Biochemist: The target is the DNA-binding response regulator mtrA from Alcaligenaceae.

Target sequence: MPNLPHFEISPLFAMSSPDSPYITTKVAAEMIGVSVRTIQLWVEAGVLQAWKTEGGHRRVIRASVEEMLRKRAEAGGQALPNTEGGPMRVVVVEDDVHLQTMYELALTSLPFPLEMKMAGDGFTGLVRIGEFRPHVIIADLNLPGLDGFRMIRALREAPESQTAELYVISALTQADIDDRGGLPPDVTVLAKPVPMSKLEALMTRAHDRLRGHGTASFPPR

Starting binder: SLLRQRKIATEALIKLLAELPKGKKSPETILINAAMLTVYIPELIEDYIDVKNGGKGPETRRRRAQ

The two are predicted to dock like this:
């Protein structure tokens, strides 16, 4: 047997080992079941931990990938986004716990099945969205950690999350948004404060679209 | 119940406004977020009154908003 135990004191330099704590973006993509481009976006957004080599190549920390996979397994094999008969899935990204309470009251009172996850910052938001695969995302722009603009741009660039309807509810004026580089044109922006009847109407229309209801085009009054 | 929801929303508003002197968030952020609750609470009151008058409460409001 080779005497590999003599090298046990240098875990940070075990890069070529199959058990290396560091993996390429290609290996991470294969482990998670997404594109290499998605891994790169998740590293840039801080969803996965990584570092750059001197050559500019990214090395992803294996433990961060394994933690994401554990969280996905703990979600109980939740139905994929194409399940039409299941509850509408919503992720709300809002750091104010009092507004989180308001969203919970408003959304859980709707007269159709709905599942909701809360995230209090942009990093948690990206993780929840990737794990839960929501049909609808409601997001604030003013978030701790990864700001809402960076979160939304990361979501737009990830193919697996592009089908979710994205609603931004923000205190920022349109001029403020423009000064920060704007948002993708297919993102719906609502100025705070939003009446809960308006939010409920938007969720009802999203639910109708999810169920394939072609006649739900009547505008709200 | 609608009365419980109103109480919870009102308590959330009071707690949010109580953050103003603590300085952890800007007063502008606190007040804008409080405005969401100040719009929501009247809608809950409207629902309650509608139910007392024989209506469907939230269902009536949602149908009107469609």
């Amino acid at each position: 047997m080779p005497n590999l135990p003599h090298f046990e004191i240098s875990p940070l330099f075990a890069m070529s080992s199959p058990d290396s704590p560091y993996i390429t973006t290609k290996v991470a993509a294969e482990m998670i079941g997404v594109s290499v481009r998605t891994i790169q976006l998740w590293v840039e957004a801080g969803v996965l931990q990584a570092w750059k080599t001197e050559g500019g190549h990214r090395r992803v920390i294996r433990a961060s990938v394994e933690e994401m996979l554990r969280k996905r397994a703990e979600a109980g094999g939740q139905a994929l986004p194409n399940t039409e008969g299941g509850p509408m899935r919503v992720v709300v990204v809002e750091d104010d716990v009092h507004l989180q309470t308001m969203y919970e009251l408003a959304l859980t009172s709707l007269p159709f099945p709905l599942e909701m996850k809360m995230a209090g910052d942009g990093f948690t938001g990206l993780v929840r969205i990737g794990e839960f695969r929501p049909h609808v995302i409601i997001a604030d722009l003013n978030l701790p950690g990864l700001d809402g603009f960076r979160m939304i741009r990361a979501l737009r660039e990830a193919p697996e999350s592009q089908t979710a309807e994205l609603y931004v509810i923000s205190a920022l004026t349109q001029a403020d948004i423009d000064d920060r580089g704007g948002l993708p044109p297919d993102v719906t922006v609502l100025a705070k404060p939003v009446p809960m009847s308006k939010l409920e109407a938007l969720m009802t229309r999203a639910h109708d679209r999810l169920r394939g209801h072609g006649t739900a085009s009547f505008p709200p009054r | 119940s609608l009365l419980r929801q109103r109480k919870i929303a009102t308590e959330a508003l009071i707690k949010l406004l109580a953050e103003l002197p603590k300085g952890k968030k800007s007063p502008e952020t606190i007040l804008i977020n409080a405005a969401m609750l100040t719009v929501y609470i009247p809608e809950l009151i409207e629902d309650y009154i509608d139910v007392k008058n024989g209506g469907k409460g939230p269902e009536t409001r949602r149908r009107r908003a469609q």

Structural biologist: All structures and binding effects here are computed estimates that experiments would have to confirm.

Biochemist: What happens in the first trial, with Met36Gly and Arg64Leu in the binder?

Structural biologist: The pair is predicted to impair binding severely, leaving no reliable placement. Met36, on helix 2, nestles against target Leu99, Met102 and Lys192 through Val194, while Arg64, on helix 3, has no stable partner. Glycine probably leaves a hydrophobic cavity, though the changes aren't separated.

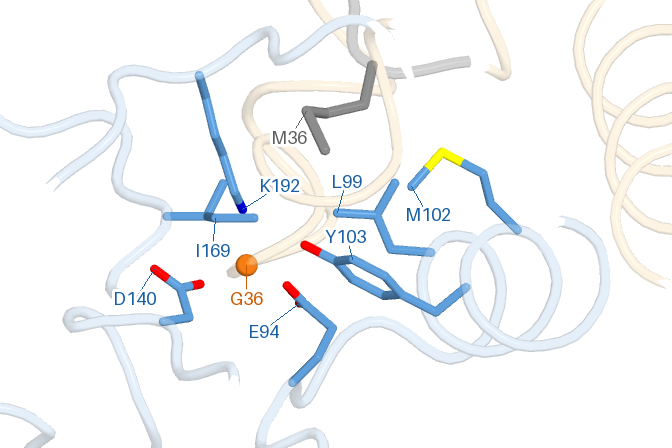
Met36Gly overlaid on the earlier pose near target Leu99, Met102 and Lys192, with the old side chain gray, the new residue orange and target residues blue. Only one of the repeated predictions is pictured each time, with dashes for its possible hydrogen bonds; the discussion ignores those that don't recur across predictions.

Biochemist: What about Val39Gln with Tyr40Phe?

Structural biologist: That variant is predicted to bind far worse, and its position is uncertain. On helix 2, Val39 meets target Pro193 and Pro195. Tyr40 lies against target Met102, Leu105, Ala106 and Met196, hydrogen-bonding to Ala106's backbone. Either glutamine's polarity or the missing hydroxyl could be responsible.

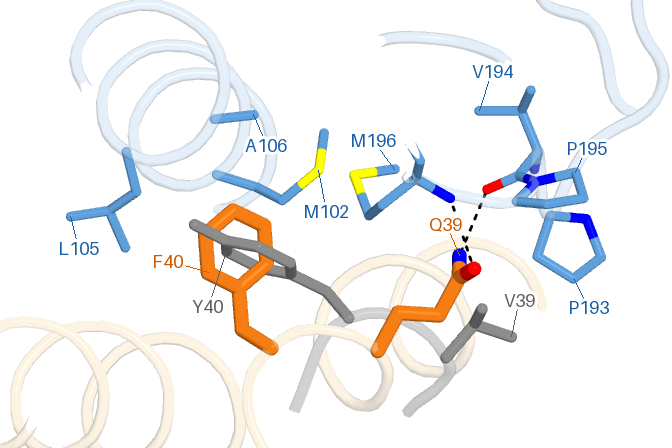
Val39Gln and Tyr40Phe near target Met102, Ala106, Pro193 and Pro195.

Biochemist: And Arg62Trp alone?

Structural biologist: The modelled interaction gets much weaker, with no convincing arrangement. From helix 3, Arg62 forms a salt bridge with target Glu200 and hydrogen-bonds to Ser109. Bulky, uncharged tryptophan presumably cannot replace that polar network.

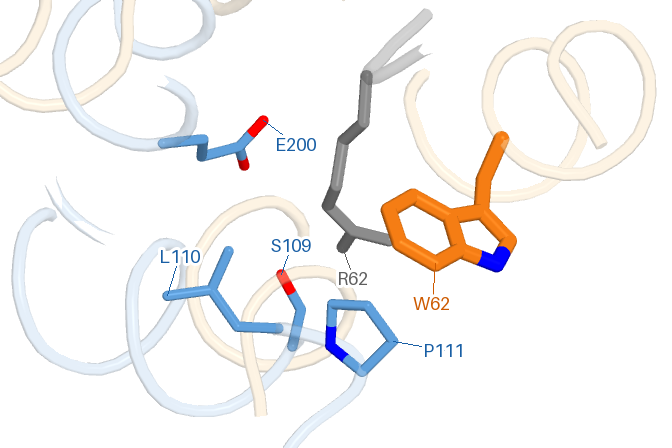
Arg62Trp overlaid on the earlier pose near target Ser109 and Glu200.

Biochemist: How do Leu16Arg and Met36Tyr fare?

Structural biologist: They are predicted to diminish binding sharply, so the starting binder remains the current lead. Leu16, on helix 1, originally rests against target His98. Arginine adds charge there, and a rigid tyrosine may not fit where methionine bends. Without a dependable complex, neither explanation is secure.

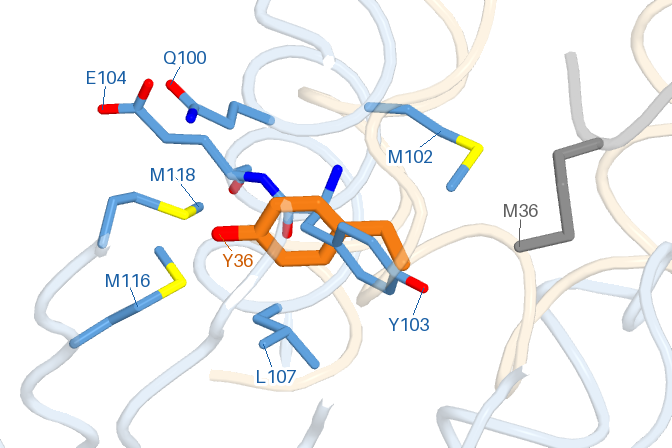
Met36Tyr overlaid on the earlier pose near target Met102 and Tyr103.

Biochemist: What do Glu43Met and Ala65Leu do?

Structural biologist: They are predicted to improve binding, and both enter the current lead. On helix 2, position 43 trades hydrogen bonds with target Met196 and Ser197 for nonpolar contact with Met196. On helix 3, Leu65 only grazes target Ser197, as alanine does, and Arg61 loses touch with that serine. Methionine may be easier to bury than glutamate, but either change could contribute.

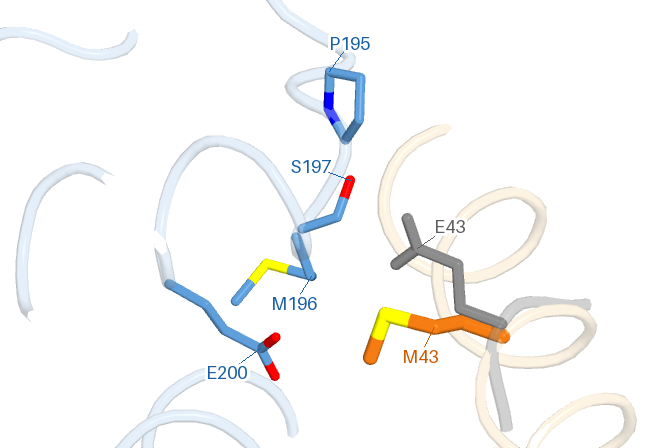
Glu43Met near target Met196 and Ser197.

Biochemist: Suppose Leu16Ala comes with Met43Glu?

Structural biologist: That is predicted to be very harmful, and no clear binding mode emerges. Alanine shortens the side chain reaching target His98, while glutamate restores charge beside Met196. The starting binder docks with Glu43, which casts suspicion on Leu16Ala without isolating it.

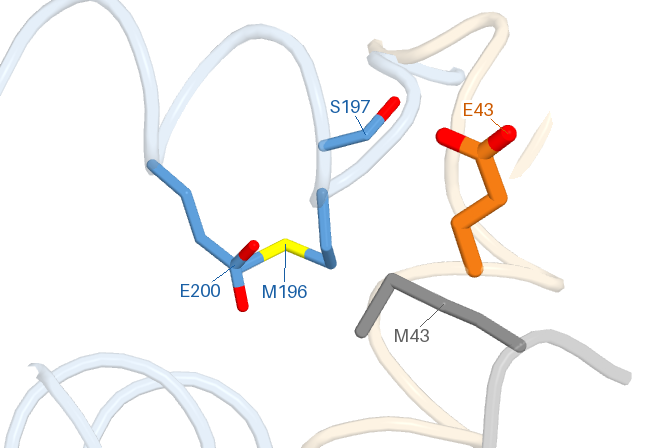
Met43Glu overlaid on the earlier pose near target Met196, Ser197 and Glu200.

Biochemist: How about Asn33His and Arg61Val?

Structural biologist: The design is predicted to bind much worse and cannot be placed reliably. Asn33, on helix 2, hydrogen-bonds to target Asp96 and Lys192, while Arg61 pairs with target Glu200. Histidine may upset the hydrogen-bond geometry, and valine cannot form a salt bridge.

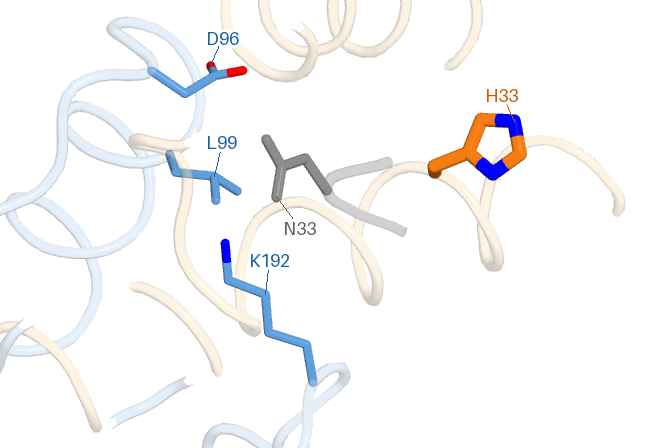
Asn33His overlaid on the earlier pose near target Asp96, Leu99 and Lys192.

Biochemist: And Ile8Val with Arg61Ser?

Structural biologist: The modelled interaction gets far weaker. On helix 1, valine preserves isoleucine's contact with target Leu105, but Ser61 gives up the salt bridge to target Glu200 and finds no lasting replacement. Lost charge pairing seems the likelier cause, although valine may contribute.

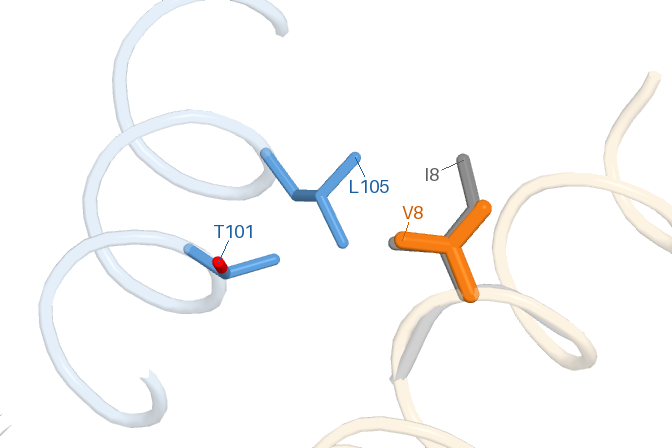
Ile8Val near target Thr101 and Leu105.

Biochemist: What does the trial of Pro42Ile show?

Structural biologist: It is predicted to boost binding and joins the current lead. Neither residue consistently touches the target, so direct contacts don't explain it. Replacing proline may regularize helix 2. Nearby, binder Met36 gains contact with target Tyr103 and binder Leu37 with target His98, while binder Val39 loses target Pro193.

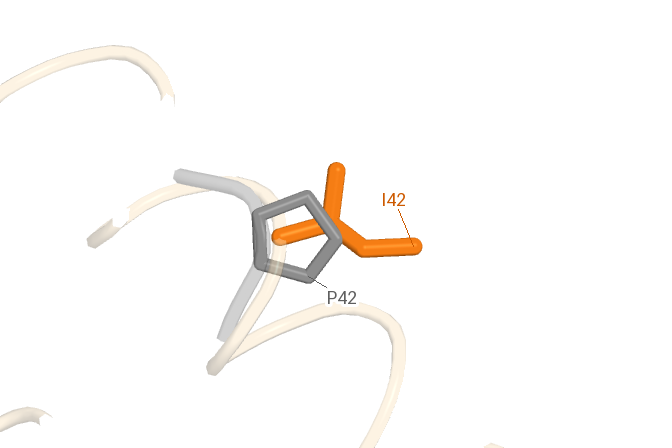
Pro42Ile, with no target residue close enough to draw.

Biochemist: What follows from Met36Lys and Tyr40Gln?

Structural biologist: Together they are predicted to impair binding greatly, with no trustworthy complex. The original side chains cover a largely hydrophobic target surface including Leu99, Met102, Ile169 and Met196. Burying a charge and a polar amide there is probably costly.

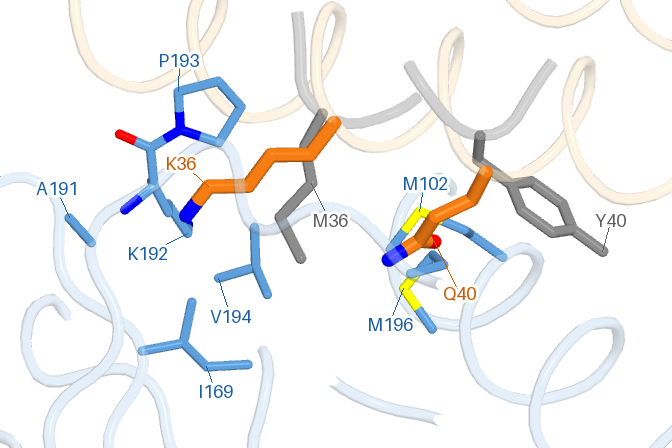
Met36Lys and Tyr40Gln overlaid on the earlier pose near target Met102, Ile169 and Met196.

Biochemist: And Arg6Ile with Val39Ile?

Structural biologist: This variant is predicted to bind better and becomes the current lead. Position 6, on helix 1, has no persistent target contact either way. Ile39 keeps target Pro195 and regains Pro193, suggesting that its extra carbon improves the fit. Binder Arg62 also gains a hydrogen bond to target Ser109's backbone, and binder Leu65 settles against target Ser197. Neither change can take sole credit.

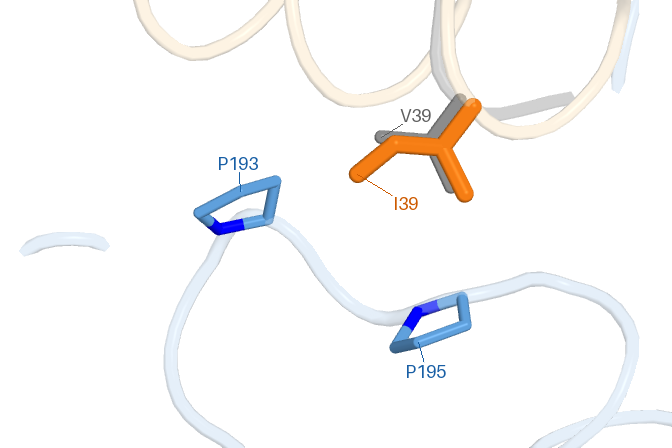
Val39Ile near target Pro193 and Pro195.

Biochemist: What about Tyr40Phe by itself?

Structural biologist: It is predicted to be harmless, with no clear gain, so the current lead keeps tyrosine. Phenylalanine loses the hydrogen bond to target Ala106 but retains the ring's packing partners. The hydroxyl appears dispensable, which points toward Val39Gln in the earlier pairing, although the surrounding sequence differs.

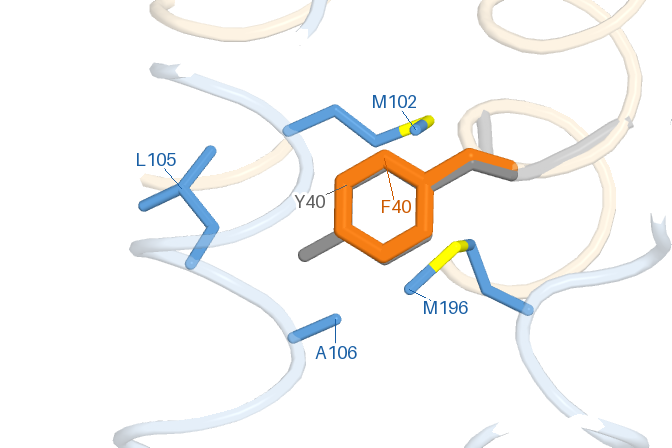
Tyr40Phe near target Met102, Leu105, Ala106 and Met196.

Biochemist: How does Asn33Thr turn out?

Structural biologist: It is predicted to diminish binding greatly. The binder adopts a different pose, with Thr33 against target Gly130 and its hydrogen bonds to Asp96 and Lys192 gone. Threonine probably lacks the reach and geometry that let asparagine's amide link those oppositely charged residues.

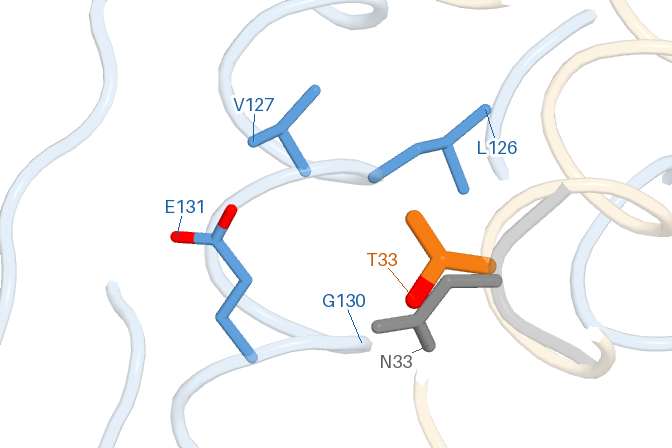
Asn33Thr near target Val127 and Gly130, with the old binder overlaid on the new pose.

Biochemist: What happens with Leu37Trp and Arg62Tyr?

Structural biologist: The modelled interaction gets much weaker. On helix 2, Leu37 fits against target His98, Leu99 and Met102. Tryptophan loses Leu99 but reaches Thr101, Leu105 and the His98 backbone, while binder Ile8 loses target Leu105. Tyr62 retains target Pro111 but forfeits the links to Ser109 and Glu200. New contacts from binder Met43 and Leu65 apparently cannot offset such losses.

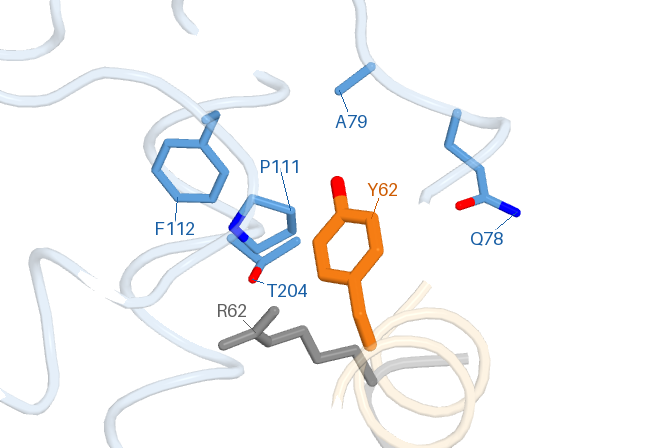
Arg62Tyr near target Pro111 and Phe112, with the old binder overlaid on the new pose.

Biochemist: And Leu37Arg with Arg61Val?

Structural biologist: These are predicted to be very harmful, leaving the binder's placement unresolved, and neither is kept. Arginine brings charge toward target Leu99 and Met102, while valine removes a salt bridge to target Glu200. Either could account for the result.

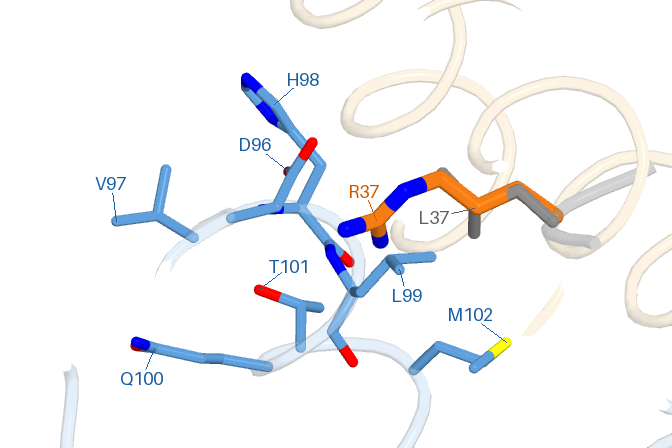
Leu37Arg overlaid on the earlier pose near target His98, Leu99 and Met102.

Biochemist: Which design comes out best overall?

Structural biologist: The one carrying Arg6Ile, Val39Ile, Pro42Ile, Glu43Met and Ala65Leu. It is predicted to bind far better than the starting binder, with a confidently modelled interface.

Final sequence: SLLRQIKIATEALIKLLAELPKGKKSPETILINAAMLTIYIIMLIEDYIDVKNGGKGPETRRRRLQ

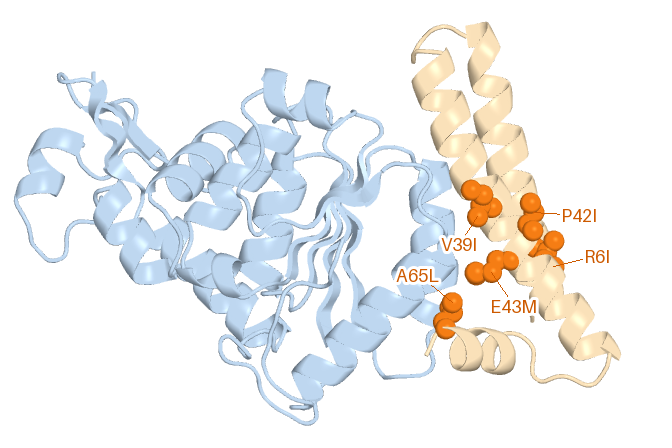
The final complex, with the target pale blue, the binder pale orange and side chains differing from the start as orange spheres.

Biochemist: So what does this target want from a binder?

Structural biologist: The predictions favor a hydrophobic face on helix 2. That means flexible Met36 and aliphatic Leu37 against target Leu99 and Met102, Ile39 against target Pro193 and Pro195, and tyrosine or phenylalanine at 40. Methionine probably suits position 43, and isoleucine is preferred to proline at 42.

Around that face, they favor Asn33 linking target Asp96 and Lys192, Arg62 and probably Arg61 pairing with target Glu200, and probably Leu16 beside target His98. They argue against disturbing those polar anchors and, on evidence from paired changes only, against putting charge, cavities or oversized rings at binder positions 36 and 37.